# Side-chain edits to a minibinder against a Vibrio glycosyltransferase

The surface that this binder covers on its target, a glycosyltransferase from Vibrio, is formed mostly by helices. Aliphatic and aromatic side chains lie along it, interspersed with charged residues and flanked by short stretches of loop. The binder is a helical protein of 74 residues. All structures and outcomes described here are computed predictions, and none comes from an experiment.

Target sequence, possibly one domain of the enzyme: NNFVSIPNSQLNYQEIAFVGRLSQEKGADQFIEVARLCPTLQFSVYGDGPEKESLNQTAPSNVTFFGHQTDMEGVWENISVLIISSRYEGLPMAALEAMSRGIAVMSLRVGRLPDIIQTGKNGFIVEDIPSLAKCLHDWMSIGETQQSLIRQNARQTIIDDFSAQSVIPVLLQKYQIETDH

Starting binder sequence: SSEEFKKEFDNMGLAEFLQHAAAAYYALNRPEFREEIEKHPKAAEYVKAFAELFPDIIEDLKEVIKRLEREESQ

Computed backbone of the complex, before any changes:
Amino acid sequence: NNFVSIPNSQLNYQEIAFVGRLSQEKGADQFIEVARLCPTLQFSVYGDGPEKESLNQTAPSNVTFFGHQTDMEGVWENISVLIISSRYEGLPMAALEAMSRGIAVMSLRVGRLPDIIQTGKNGFIVEDIPSLAKCLHDWMSIGETQQSLIRQNARQTIIDDFSAQSVIPVLLQKYQIETDH
Amino acid sequence: SSEEFKKEFDNMGLAEFLQHAAAAYYALNRPEFREEIEKHPKAAEYVKAFAELFPDIIEDLKEVIKRLEREESQ
């Protein structure tokens, strides 16, 4: 049970976080369940919603609720791992935002995230809450070199899929128009 | 018309749909890309239709795109 204080200069990229509405469909309760399975790790919840009070009353001590944030740039700078524990999603924008910053995304198989995330290469898609907990444990063990590769691949995926140099030619080609470069 | 493009948009996979939303964002908000798209009437019609039908999706991608642009300027 020894707690070692981490200096403030080491807090960037340290948090394991949920970012989103605190609702049944976004699975804030499932994020809390992951935290229960990982009592030696610290978890951050960013957002607000109908489940806020019930989750706050029952959450374990390794979960901190930060509420809605207006400065999301500062929030993202502190996040090491983003957990997507949703029951229903299209393509969660929080995942795209995280990947663009090299934040590791660990997600249940939900919505269209498997179209973008390839497990072990640029993020992680798993099947259930115990598997999310195991994924976190494995992540903490794989070492900085492998973590850095996955983070770089995550960011490259977003560059490849959403930069102007990538998407403008695709739009023009779809309508059978070639561009001069 | 917007309805013709809507059928195309509704049949698109979500990842492709969001790439096209990003392209629309660039065309609407950056003069150099707007000028390039406007040389091509069908692409210009597509961008206009997309923006009329799905303005919230374009707005949702704004922060991802601004992040990418910030890093390109460095």
């Amino acid at each position: 049970n020894n707690f070692v204080s981490i200096p403030n200069s080491q807090l960037n990229y340290q948090e394991i976080a949920f970012v989103g509405r605190l609702s049944q469909e976004k699975g804030a309760d499932q994020f809390i369940e992951v935290a229960r399975l990982c009592p030696t790790l610290q978890f951050s919840v960013y957002g607000d919603g109908p489940e806020k009070e019930s989750l706050n009353q029952t959450a374990p001590s390794n979960v901190t609720f930060f509420g809605h944030q207006t400065d999301m740039e500062g929030v993202w700078e502190n996040i090491s791992v983003l957990i997507i524990s949703s029951r229903y999603e299209g393509l969660p924008m929080a995942a795209l935002e995280a990947m663009s910053r090299g934040i590791a995304v660990m997600s249940l198989r939900v919505g269209r995230l498997p179209d973008i995330i390839q497990t072990g290469k640029n993020g992680f898609i798993v099947e259930d809450i115990p598997s999310l907990a195991k994924c976190l444990h494995d992540w903490m063990s794989i070492g900085e070199t492998q973590q850095s590769l996955i983070r770089q691949n995550a960011r490259q995926t977003i560059i490849d899929d959403f930069s102007a140099q990538s998407v403008i030619p695709v739009l023009l080609q779809k309508y059978q128009i070639e561009t001069d470069h | 018309s917007s309805e013709e493009f809507k059928k195309e948009f509704d049949n698109m996979g979500l990842a492709e749909f969001l790439q096209h939303a990003a392209a629309a964002y660039y065309a609407l908000n950056r003069p150099e890309f707007r000028e390039e798209i406007e040389k091509h009437p069908k692409a210009a019609e597509y961008v206009k239709a997309f923006a009329e039908l799905f303005p919230d999706i374009i707005e949702d991608l704004k922060e991802v795109i601004k992040r990418l642009e910030r890093e390109e300027s460095q």

At the start, binder helix 2 lies against target F162 and V167, helices 3 and 4 follow the target from A164 to Y175, and helix 5 reaches target M93, R101 and R155. Each step makes one edit to the running best and is compared with it. Only improvements are carried forward.

## Step 1: A15R

A15R replaces an alanine in binder helix 2 that only grazes target I116. Predicted binding is improved, and the variant becomes the running best. The arginine hydrogen-bonds to the backbone of target D115 and lies against target D161, with which it forms a salt bridge. Its length and positive charge probably let it use an acidic patch beyond the reach of alanine.

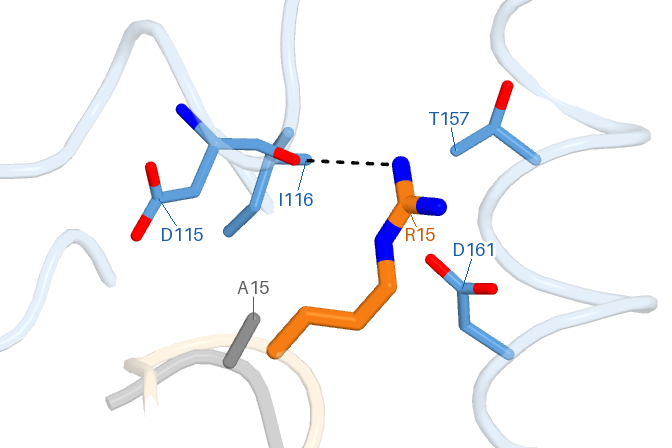
A15R, with the old side chain in gray, the new one in orange, and target D115, I116, T157 and D161 in blue. Each close-up shows one of several predicted models, with close polar atoms joined by dashes; the discussion ignores those that don't recur across predictions.

## Step 2: E71Q

In binder helix 5, E71Q neutralizes a glutamate that forms a salt bridge with target R155. Predicted binding is essentially unchanged. Glutamine still rests against R155 without the charge pairing, which suggests that the bridge contributes little, as is common where water competes for the charges.

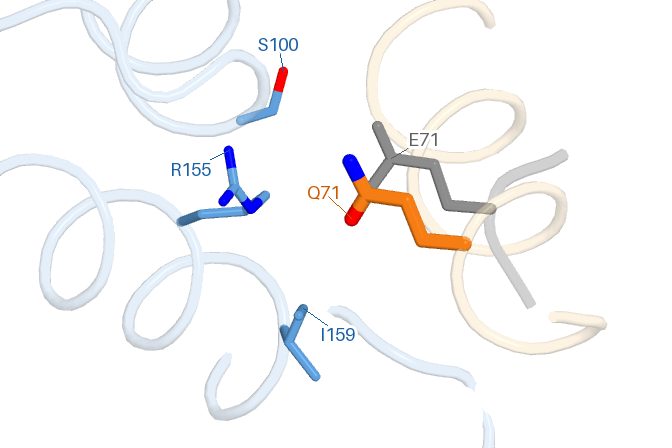
E71Q beside target S100, R155 and I159.

## Step 3: Y46L

Y46L removes an aromatic ring in binder helix 4 that touches target L171 and Y175. The variant performs about as well as the running best in silico. Leucine retains only the contact with Y175, while binder H20 now meets L171 and hydrogen-bonds to Y175, possibly compensating for the smaller side chain.

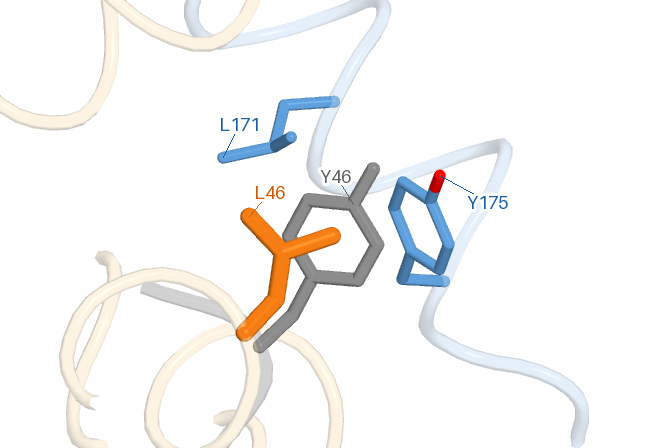
Y46L with target L171 and Y175.

## Step 4: E71S

E71S puts a short, uncharged residue in place of the binder glutamate paired with target R155. By the model, the design is about as likely to bind as before. Serine hydrogen-bonds to R155. Taken with the glutamine variant, this implies that a neutral polar contact can stand in for the salt bridge.

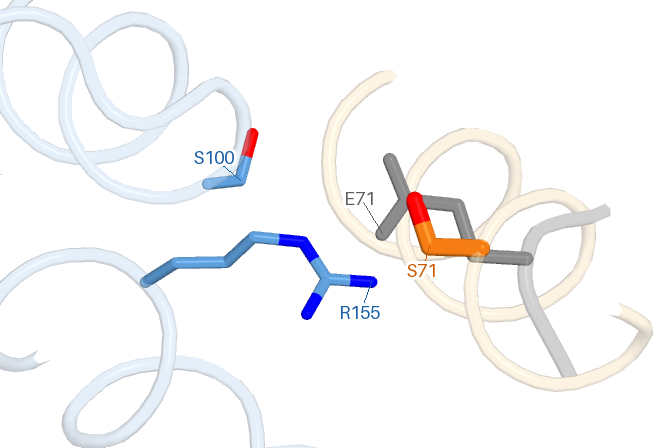
E71S near target S100 and R155.

## Step 5: Q19E

Q19E introduces a charge in binder helix 2, where glutamine hydrogen-bonds to the backbone of target D161 and touches D161, F162 and V167. The edit is expected neither to help nor to hurt. Glutamate keeps only the V167 contact, and binder E8 loses its salt bridge to target K174. New packing elsewhere, including binder L18 against target L96, may offset these losses.

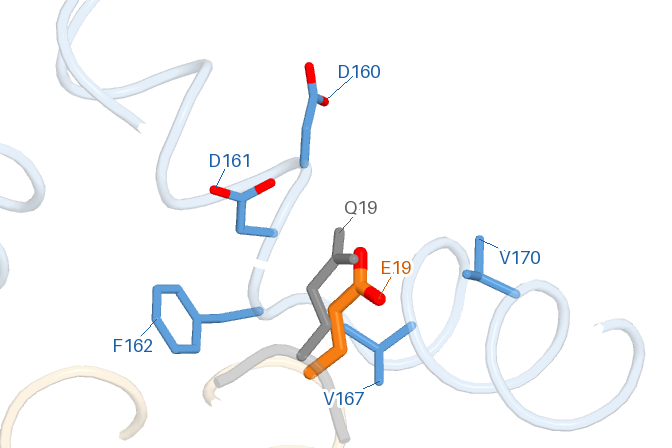
Q19E among target D161, F162 and V167.

## Step 6: H40L

H40L alters a binder loop residue that leans on target L172 and hydrogen-bonds to Q176. Predicted binding stays about level. Leucine instead meets target Y175, as does binder A43, so the design appears to exchange one set of contacts for another of similar worth.

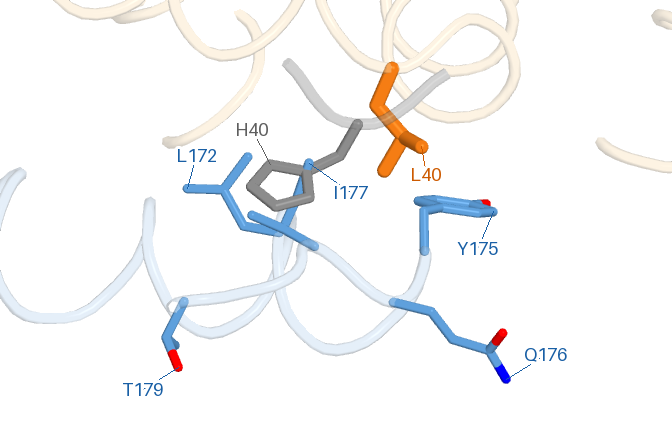
H40L alongside target L172, Y175 and Q176.

## Step 7: Y26F

Y26F removes the hydroxyl from a tyrosine in binder helix 2 that hydrogen-bonds to the target backbone at F162 and A164 and covers S163, A164 and V167. In silico, the variant roughly matches the running best. Phenylalanine lacks the hydrogen bonds but lies on target S163, A164 and I168, suggesting that the ring matters more than its polar tip.

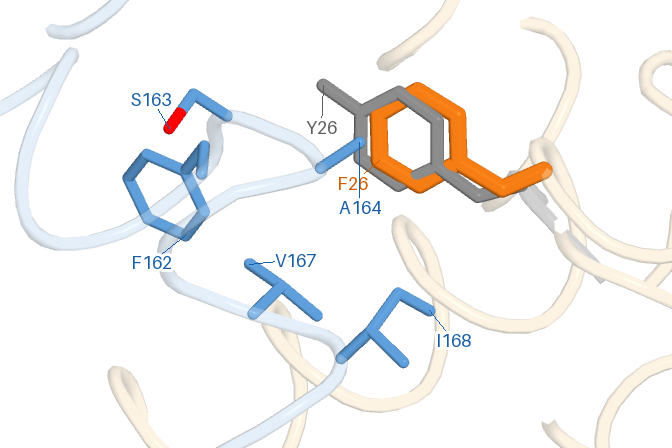
Y26F against target F162, S163, A164, V167 and I168.

## Step 8: E36L

In binder helix 3, E36L replaces a glutamate that sits against target L172. The variant outperforms the running best in silico, and the edit is carried forward with A15R. Leucine touches both I168 and L172 of the target, and elsewhere binder H20 gains contacts with target L171 and Y175. A nonpolar side chain probably suits this aliphatic patch because it can cover it without the cost of stripping water from a charge.

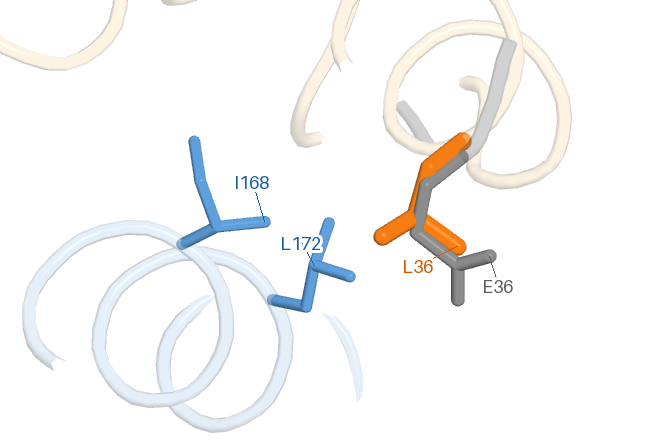
E36L next to target I168 and L172.

## Step 9: E72D

E72D shortens an acidic residue in binder helix 5 that only brushes target S163 and Q165. Predicted binding is reduced. Aspartate has the same charge but makes no lasting contact with the target. Lost reach may be responsible, although such faint original contacts do not fully explain the result.

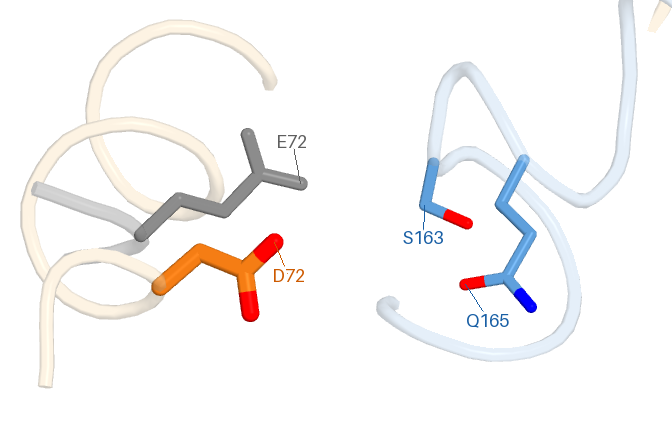
E72D with target S163 and Q165.

## Step 10: I65L

I65L changes the branching of a residue in binder helix 5 that has no consistent contact with the target. By the model, this design is more likely to bind, and it becomes the running best. Leucine reaches target F162, which binder L18, Q19 and L68 also touch, and binder E72 gains a hydrogen bond to target Q165. Moving the branch away from the backbone plausibly fills space beside the aromatic ring, and leucine is also generally better suited to a helix.

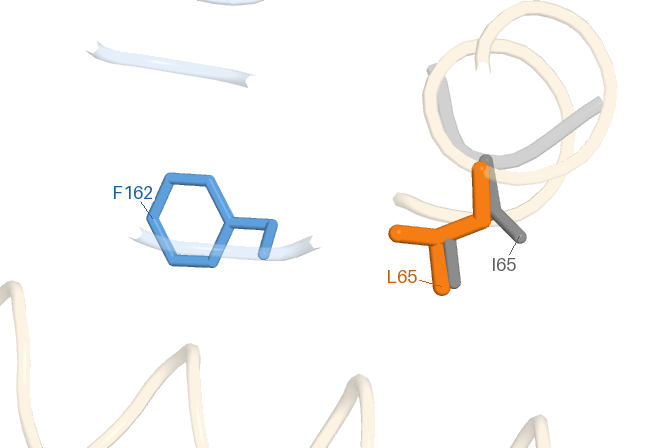
I65L beside target F162.

## Step 11: R67A

R67A truncates an arginine in binder helix 5 that forms a salt bridge with target E73 and lies against target S100 and the like-charged R101. Predicted binding is sharply reduced. Alanine retains only the contact with R101, and binder L14 shifts from target P92 and I116 to G90 and L91. The salt bridge and the packing of the long side chain apparently outweigh any repulsion between the arginines.

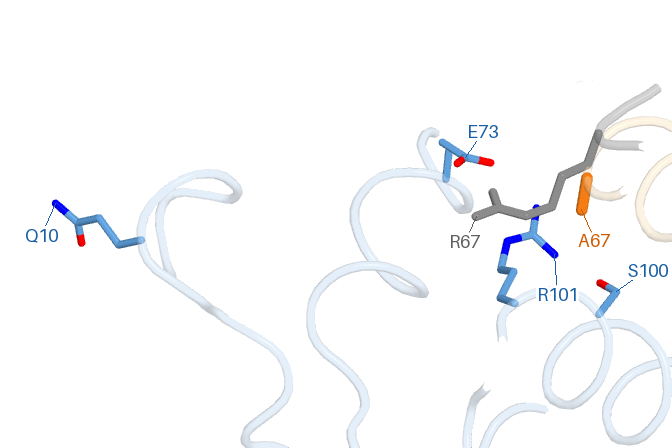
R67A among target E73, S100 and R101.

## Step 12: K42R

K42R exchanges basic residues in binder helix 4, where lysine touches target Y175 and T179 and pairs with E178. The model finds little difference in the likelihood of binding. Arginine keeps only the Y175 contact, so this salt bridge near the end of the target sequence seems dispensable.

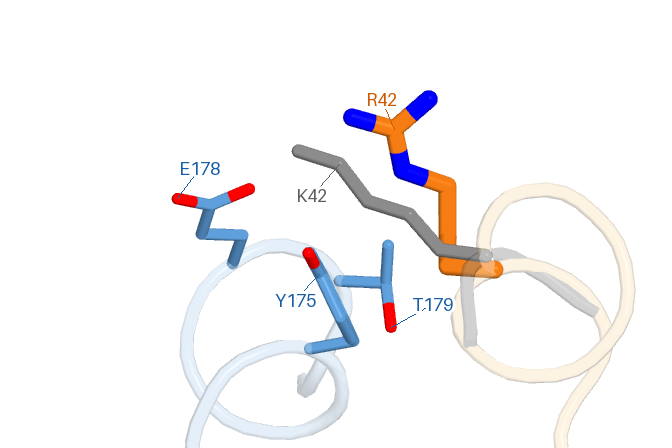
K42R near target Y175, E178 and T179.

## Step 13: I57V

I57V trims a carbon from a side chain in binder helix 5 that rests on target L91. Predicted binding is effectively unchanged. Valine still reaches L91, which probably explains why the smaller residue is tolerated.

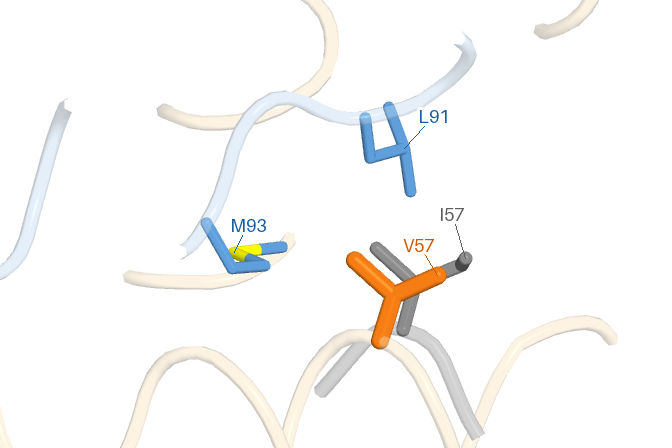
I57V with target L91 and M93.

## Step 14: L61I

L61I swaps isomers at a position in binder helix 5 that has only marginal contact with target M93 and L96. The variant is on a par with the running best in silico. Isoleucine touches the same residues just as lightly, so the change of shape presumably has little bearing on the interface.

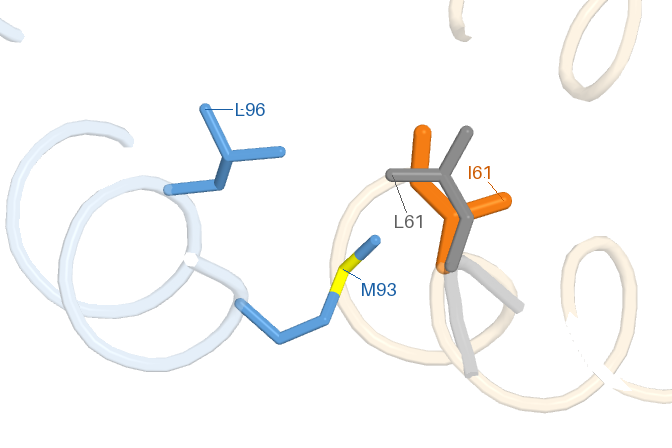
L61I alongside target M93 and L96.

## Step 15: A22W

A22W places a large aromatic residue in binder helix 2, where alanine sits against target V167. The variant underperforms in silico by a wide margin. Tryptophan touches target F162 as well as V167, but binder V47 loses contact with target L171, and binder V64 with target L96. The likely cause is that the ring exceeds the available space and displaces other parts of the binder.

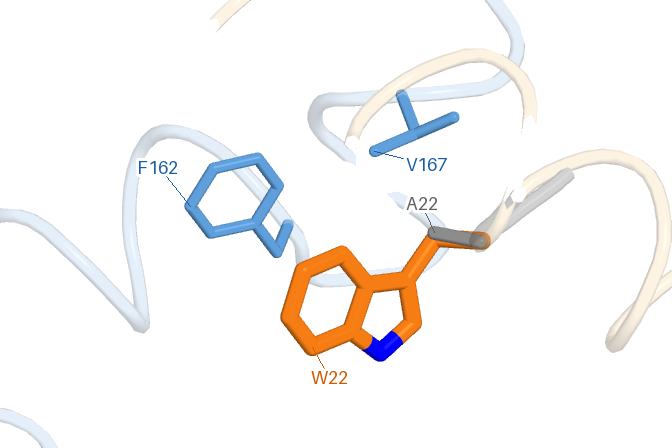
A22W against target F162 and V167.

## Step 16: A22L

A22L substitutes a medium-sized aliphatic residue for the same binder alanine facing target V167. This edit is expected to hurt greatly. Leucine contacts target F162 and V167, while binder Q19 loses its hold on both and its hydrogen bond to the backbone of target D161. Since both larger residues fare poorly in the model, crowding is a plausible shared explanation.

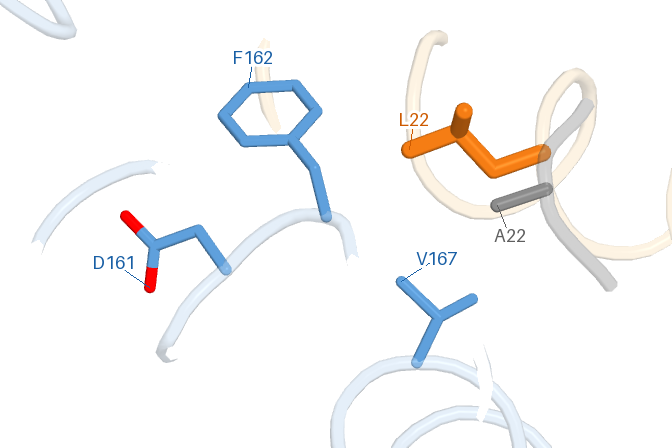
A22L with target D161, F162 and V167.

## The resulting design and the preferences of the target

The best design overall carries A15R, E36L and I65L. By the model it is far more likely to bind than the starting design, and its interface is predicted with confidence.

Final binder sequence: SSEEFKKEFDNMGLREFLQHAAAAYYALNRPEFRELIEKHPKAAEYVKAFAELFPDIIEDLKEVLKRLEREESQ

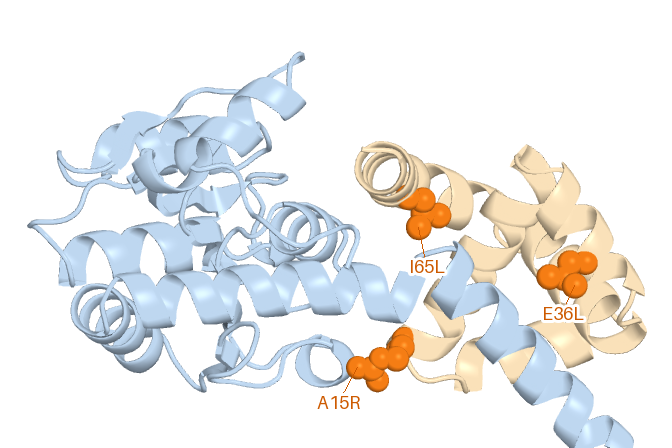
The final complex, with the target in pale blue, the binder in pale orange, and the side chains that differ from the start as orange spheres.

The predictions favor a binder that covers the target's hydrophobic residues with nonpolar side chains of fitting shape. Leucine is preferred to glutamate at binder position 36, over target I168 and L172, and to isoleucine at position 65, beside target F162. Binder L18, F33 and L68 also cover this surface, although no edit tests them. Arginine is favored at binder positions 15 and 67, where it reaches the target's acidic D161 and E73, respectively, and the longer glutamate is preferred to aspartate at position 72.

Other polar contacts appear to matter less. The model tolerates the individual loss of the salt bridges at binder positions 42 and 71, or of the hydrogen bonds at 19, 26 and 40, and it accepts the aliphatic replacements tried at 46, 57 and 61. It disfavors most strongly the truncation of binder R67 and added bulk at position 22, where the predictions favor a side chain as small as alanine against target V167.